Interviewer: The starting design is an antibody Fv against intraflagellar transport protein 25 homolog.

The target sequence is: MFDVALKSAGAQVVLATSSDANYPPENIIDGDQETFWASTGLFPQEFIVTFSSMMSLQRIEIACFNVKKISFQTSKETEPLNFEDVLEKELDATDNTLQQEEFPVNNKRATHLRVIIESGYDHFVSVHRLSINGNAIHG

The starting design is: VH: QVQLVQSGAEVKKPGSSVKVSCKASGYTFDNYIISWVRQAPGQGLEWIGGIWVAFDIINYNAKFQGRVTITVDKSTTTAYMELSSLRSEDTAVYFCARTPLILTPNSKEVWGQGTTVTVSS VL: DIQMTQSPSSLSASVGDRVTITCKASQSIKKYLAWYQQKPGKAPKFLIYAASSLLSGVPDRFSGSGSGTDFTLTISSLQPEDFATYFCQQYYFARRTFGQGTKLEIK

A model of the two together, with the target as the first chain:
Amino acid sequence: MFDVALKSAGAQVVLATSSDANYPPENIIDGDQETFWASTGLFPQEFIVTFSSMMSLQRIEIACFNVKKISFQTSKETEPLNFEDVLEKELDATDNTLQQEEFPVNNKRATHLRVIIESGYDHFVSVHRLSINGNAIHG
Amino acid sequence: QVQLVQSGAEVKKPGSSVKVSCKASGYTFDNYIISWVRQAPGQGLEWIGGIWVAFDIINYNAKFQGRVTITVDKSTTTAYMELSSLRSEDTAVYFCARTPLILTPNSKEVWGQGTTVTVSS
Amino acid sequence: DIQMTQSPSSLSASVGDRVTITCKASQSIKKYLAWYQQKPGKAPKFLIYAASSLLSGVPDRFSGSGSGTDFTLTISSLQPEDFATYFCQQYYFARRTFGQGTKLEIK
């Protein structure tokens, strides 16, 4: 298994609903512990990651801040369209620390992952890392 | 490369205040936690407080409540810790440290050289 | 604030011995426990995060275990350079706390 969401593994953030020039959405998947994406607008906020090929997803890991309601959707299509629900979770508020969450998703096939932040605990959220344990699917 | 350089040693009278500086270089200053830790002679480590610079989120050890102020000047990439109403038991070496938000096997925690504060009459 | 209680406070052992140091949190900190090594006159050295994950460059004779409230640091075959004071620190809450320390002396 490897992190299928890393930019170095060929993944790309293809959409984000807001972008701060100092904290752009590409920081979510760059593998750099020092970078993050910060939202600049109203809820909901979302971003979409496109993998280098069809992947089998085992576990989603996310490090974030101020996130309350979060949901994940996947698509198996060539384009980031026709997303289906995978899971939805209300995260606990933290006392000024990162929210570090892990979600098993057990062999979910996908070419795209959509992450939707429906609400938060403050006027902004940040996503510091998205990591996805999975495998490439071969024909 | 990352460095934290602290201000020089201080000798203070009881009841006064001390302000220790910690100048950071080498990386983006605001994307870390800067912590302050002290160690009295022959004693263990005591966490005083820390600041998540990017968001100005400050946390203090309850023991120092009302006596400590942590601030940051982003334009000079310098963090400060001010401790007031000094007592003899505040005699210690004061460290600043930079800690990554997300820890990995390759994470590096960087410490300043320490600032000796002596409180005596 | 969370209290971290280490035991023993000091300990003597011979080169090659297996050494275990414990750390107990006053409430659950899940896995968010760090271990530090400090030699006299030096800043602490970061050894272990997340209770059991070793930092790069830390010898594999060091290991950590535990979750919740009870944690251990183990040195499987003590070396002369392991003479130091060891501290646990919880970082589950933003108001971090250190244990009191365990001084390891080599016979």

How does it sit on the target?

Designer: Every structure and effect on binding here is a computed prediction, with no measurement behind it. H: and L: mark the binder's heavy and light chains, target residues have no prefix, and numbering runs sequentially along each chain, following no antibody scheme.

CDR-H2 covers a largely hydrophobic patch, with H:Trp52 against Phe65, Leu98 and His128, and H:Phe55 against Phe36, Phe65 and Phe124. Beside it, CDR-H3 rests H:Ile102 on Ala63 and nearby residues. CDR-H1 hydrogen-bonds to Tyr23 and Glu34, while L:Ala94 in CDR-L3 touches Asn96.

Interviewer: Taking that as the working design, does H:Trp52Phe hurt or help predicted binding?

Designer: It hurts, in the prediction. Tryptophan spans Phe65, Leu98 and His128, whereas the phenylalanine variant has no reliable placement. The smaller ring probably cannot cover the same surface, so tryptophan stays.

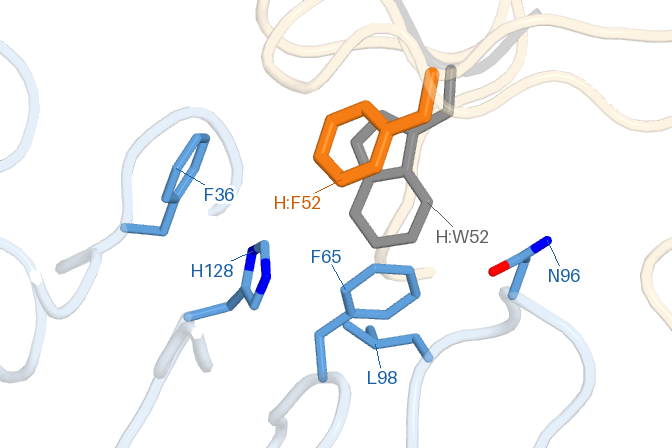
H:Trp52Phe, with the old side chain in gray, the new one in orange, and target residues including Phe65, Leu98 and His128 in blue. Throughout, dashed lines are the polar contacts of just the one model drawn; the discussion ignores those that don't recur across predictions.

Interviewer: Is H:Ile102Leu predicted to improve on the working design?

Designer: Yes, it is a predicted improvement, and it carries forward. Isoleucine touches Gln33, Ala63, Leu98 and His128. Leucine keeps only Ala63 among those, but reaches Arg129. Moving the branch away from the backbone may suit these target strands, though the contacts alone don't explain the gain.

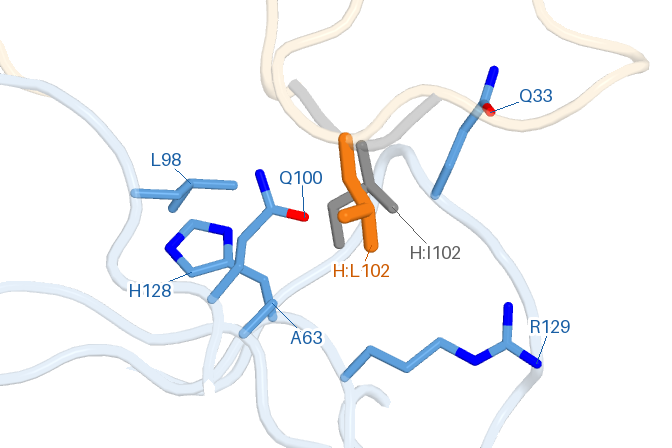
H:Ile102Leu beside Gln33, Ala63, Leu98, His128 and Arg129.

Interviewer: Up, down or flat: where does H:Leu101Pro take computed binding?

Designer: Computed binding goes up by a large margin, and proline joins the working design. Both residues lie against Leu98, so the contact changes are elsewhere: H:Leu102 gains Gln100, H:Thr104 gains Gln33, and H:Asn31 loses Phe36. Proline restricts the backbone and may hold CDR-H3 in a shape that presents its neighbours well.

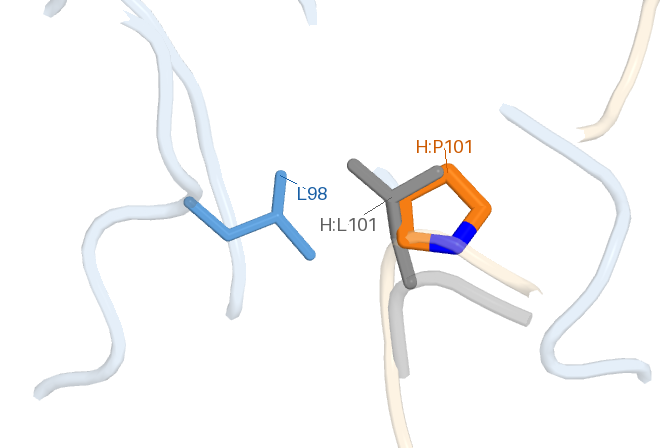
H:Leu101Pro beside Leu98.

Interviewer: What happens to predicted affinity with H:Trp52Lys?

Designer: Predicted affinity falls sharply. In the working design, tryptophan now lies across Phe65, Asn96, Thr97 and Leu98, and with lysine no dependable binding mode emerges. A flexible, charged side chain is presumably a poor substitute for a broad ring here.

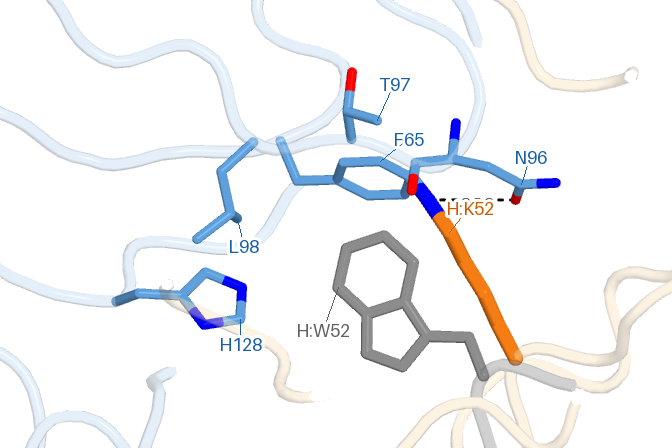
H:Trp52Lys with Phe65, Asn96, Thr97 and Leu98.

Interviewer: True or false: L:Ala94Met is expected to bind less tightly than the working design.

Designer: True, it is expected to bind far less tightly. Alanine sits against Asn96, and its backbone hydrogen-bonds to the backbone of Asp95. The methionine variant cannot be placed with confidence. Such a close approach between backbones may leave little room for a long side chain.

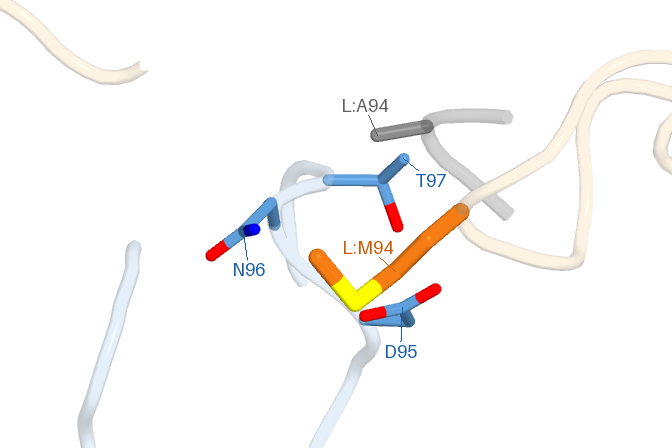
L:Ala94Met laid onto the earlier design's pose, beside Asp95, Asn96 and Thr97.

Interviewer: Does H:Leu102Trp help or hurt?

Designer: It hurts modelled binding badly. Leucine currently fits among Gln33, Ala63, Leu98 and Gln100, while tryptophan leaves the complex uncertain. Its double ring may be too large for that space.

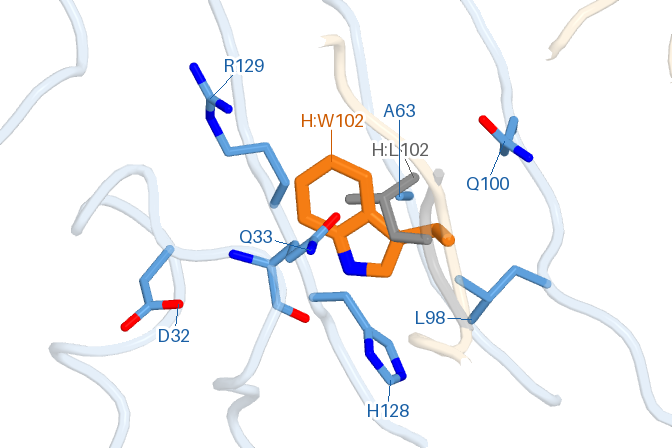
H:Leu102Trp among Gln33, Ala63, Leu98 and Gln100.

Interviewer: Is H:Leu102Tyr an improvement on the working design?

Designer: No, it is predicted to be a large step backward. No trustworthy arrangement replaces leucine's packing around Ala63 and Leu98. As with tryptophan, a rigid aromatic ring seems to be a poor match.

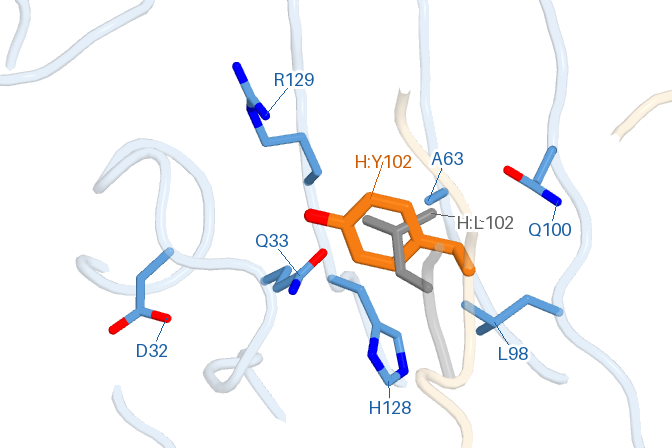
H:Leu102Tyr among Gln33, Ala63, Leu98 and Gln100.

Interviewer: Up, down or flat for L:Ala94Leu?

Designer: Predicted binding goes far down. Alanine lies snugly against Asp95 and Asn96, but the leucine variant's position is unresolved. Together with methionine, this suggests that added hydrophobic bulk crowds the target loop.

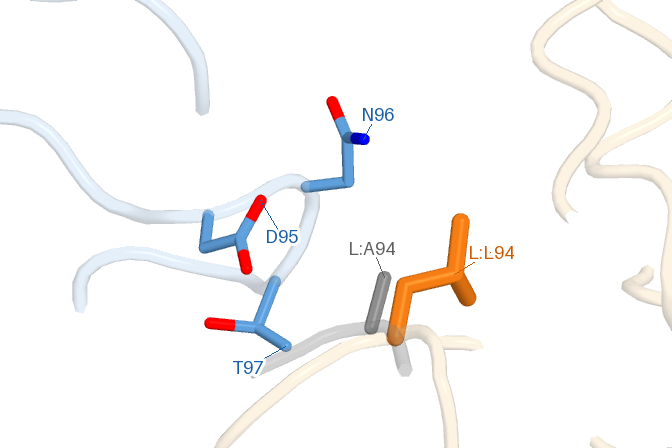
L:Ala94Leu beside Asp95, Asn96 and Thr97.

Interviewer: How does expected affinity respond to H:Leu102Pro?

Designer: Expected affinity drops steeply. Leucine extends to Ala63, Leu98 and Gln100, and the variant yields no firm structure to compare. Proline has less reach and may bend the loop unfavorably. Its benefit at H:101 does not transfer next door.

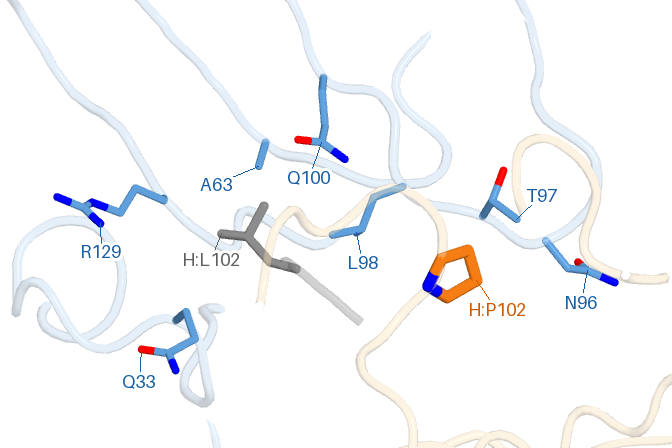
H:Leu102Pro laid onto the earlier design's pose, with Gln33, Ala63, Leu98 and Gln100.

Interviewer: True or false: H:Leu102Ile, which restores the starting residue, weakens predicted binding.

Designer: True, predicted binding is far weaker. Leucine's contacts with Gln33, Ala63, Leu98 and Gln100 give way to an uncertain fit. This loss exceeds the earlier gain from the opposite mutation, perhaps because a loop containing H:Pro101 is less tolerant of branching near the backbone.

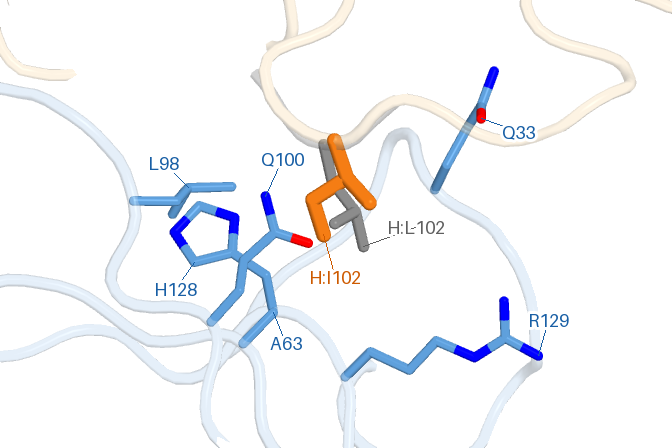
H:Leu102Ile among Gln33, Ala63, Leu98 and Gln100.

Interviewer: Does H:Ser107Ala hurt or help?

Designer: Neither: computed binding is about the same, and serine stays. Either residue only grazes Gln33. The backbone of H:Asn106 gains a hydrogen bond to Gln33, while H:Thr104 loses its contact there and H:Leu102 loses Gln100. These shifts within CDR-H3 may cancel out.

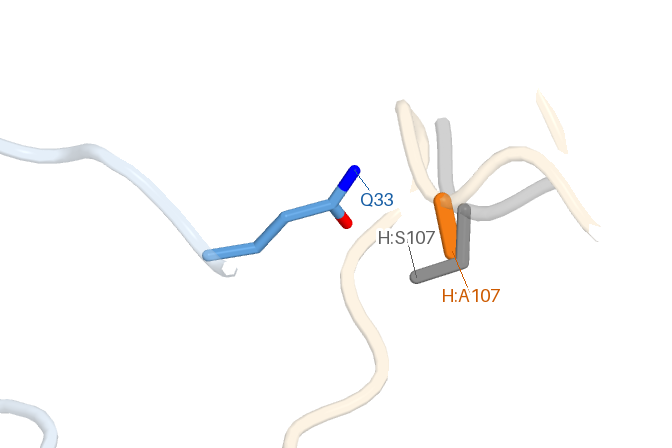
H:Ser107Ala beside Gln33.

Interviewer: Would H:Phe55Asn improve on the working design?

Designer: No, the prediction is a major setback. Phenylalanine nestles among Phe36, Phe65 and Phe124, and the asparagine variant finds no convincing fit. A small polar amide probably cannot replace a ring in that aromatic cluster.

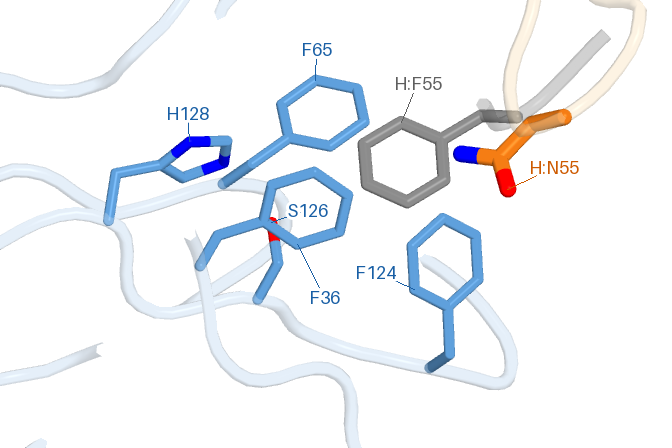
H:Phe55Asn laid onto the earlier design's pose, with Phe36, Phe65 and Phe124.

Interviewer: Is L:Ala94Tyr up, down or flat?

Designer: Modelled binding is down, by a lot. Alanine allows the backbone bond to Asp95 and contact with Asn96, whereas tyrosine leaves the docking in doubt. An aromatic residue fares like the larger aliphatic ones, which points to size as the likely problem.

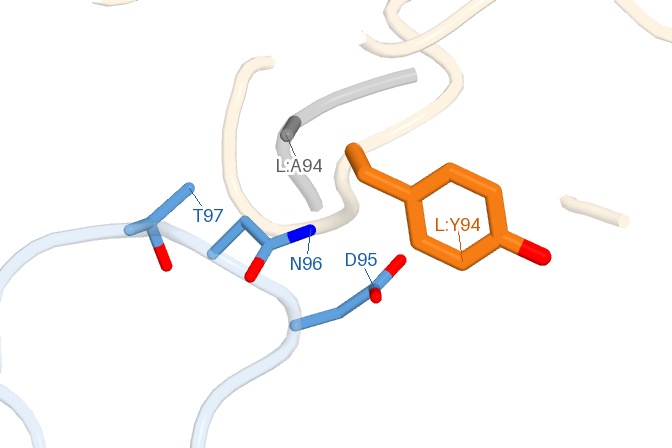
L:Ala94Tyr laid onto the earlier design's pose, beside Asp95, Asn96 and Thr97.

Interviewer: What does H:Leu102Ser do to predicted affinity?

Designer: Predicted affinity falls a long way. Serine is probably too short and polar to replace leucine against Ala63 and Leu98, though its own contacts cannot be read reliably. Simply avoiding bulk does not seem to be enough here.

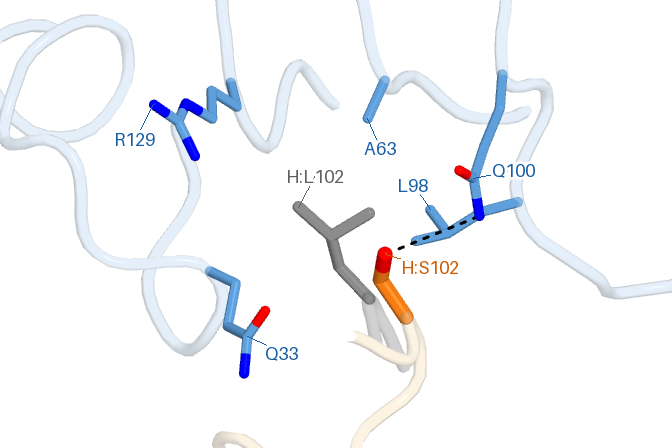
H:Leu102Ser among Gln33, Ala63, Leu98 and Gln100.

Interviewer: True or false: H:Phe29Lys is expected to bind less tightly than the working design.

Designer: False, it is expected to bind more tightly, and it becomes the working design. Phenylalanine at this CDR-H1 position makes no consistent target contact. Lysine forms a salt bridge with Asp32 and leans on Thr35.

Nearby, H:Asn31 regains Phe36 and hydrogen-bonds to His128, which H:Phe55 now touches too. In exchange, H:Asn31 loses its bond to the Glu34 backbone, and H:Tyr32 loses both its hydrogen bond and its packing with Glu34. The new charge pair plausibly drives the gain, although the rearrangement may contribute.

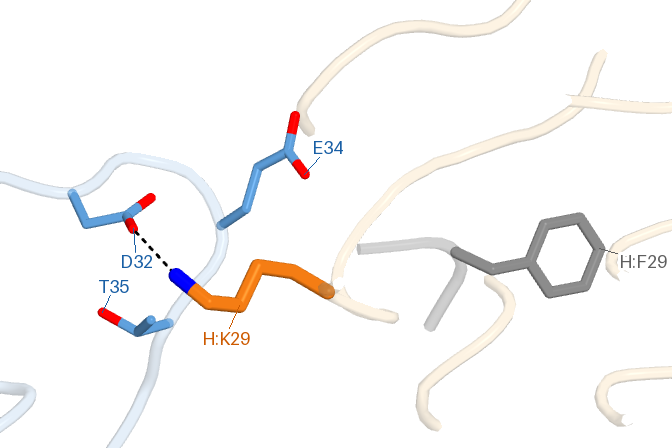
H:Phe29Lys with the old binder laid onto the new pose, beside Asp32, Glu34 and Thr35.

Interviewer: Does H:Pro100Leu help or hurt?

Designer: Neither: predicted binding is roughly equal, so proline remains. Proline touches Gln33. Leucine keeps that contact and adds Glu34, and H:Leu102 also picks up Gln33. The added packing may be offset by a looser loop, or may be worth little against these polar residues.

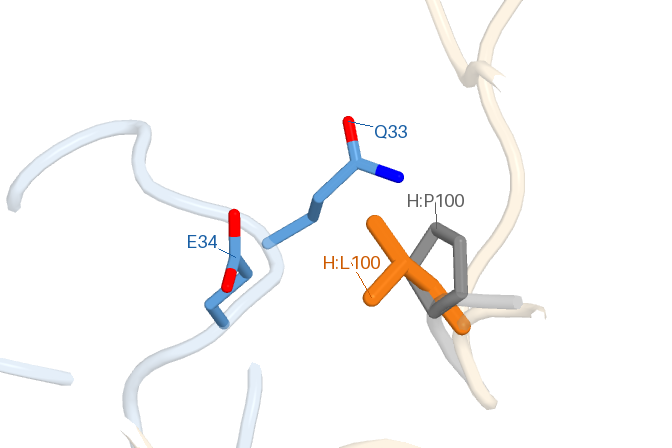
H:Pro100Leu beside Gln33 and Glu34.

Interviewer: Which design ranks best overall?

Designer: The one carrying H:Phe29Lys, H:Leu101Pro and H:Ile102Leu. It is predicted to bind far better than the start, and its interface is modelled with confidence.

Its sequence is: VH: QVQLVQSGAEVKKPGSSVKVSCKASGYTKDNYIISWVRQAPGQGLEWIGGIWVAFDIINYNAKFQGRVTITVDKSTTTAYMELSSLRSEDTAVYFCARTPPLLTPNSKEVWGQGTTVTVSS VL: DIQMTQSPSSLSASVGDRVTITCKASQSIKKYLAWYQQKPGKAPKFLIYAASSLLSGVPDRFSGSGSGTDFTLTISSLQPEDFATYFCQQYYFARRTFGQGTKLEIK

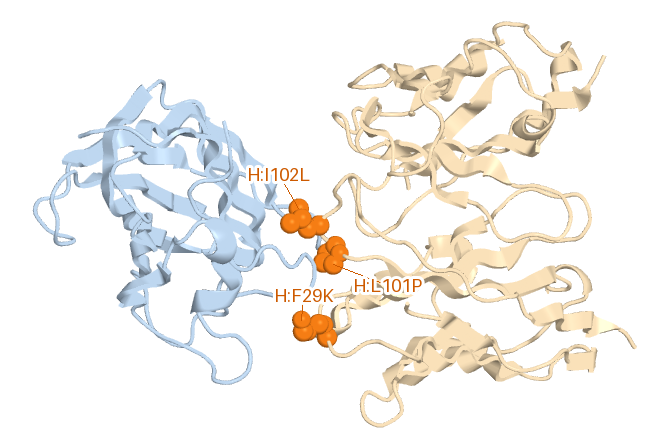
The whole final complex, with the target in pale blue, the binder in pale orange, and side chains that differ from the start as orange spheres.

Interviewer: What does this target want from a binder?

Designer: The predictions favor an aromatic core, with tryptophan at H:52 over Phe65 and Leu98, and phenylalanine at H:55 among Phe36, Phe65 and Phe124. In CDR-H3 they favor proline at H:101 against Leu98, followed by leucine at H:102. In the final model, that leucine touches Ala63, Leu98 and Arg129 and makes a backbone hydrogen bond to Gln33.

Around the core, they favor positive charge facing the acidic loop. H:Lys29 pairs with Asp32, and H:Arg98 pairs with Glu34, though no step isolates the arginine's contribution. At L:94 they favor alanine, small enough to let the backbone approach Asp95. H:100 and H:107 each tolerate the one alternative tried.

They argue against smaller or polar replacements for the CDR-H2 aromatics, against bulk at L:94, and against aromatic residues, proline, serine or even isoleucine at H:102.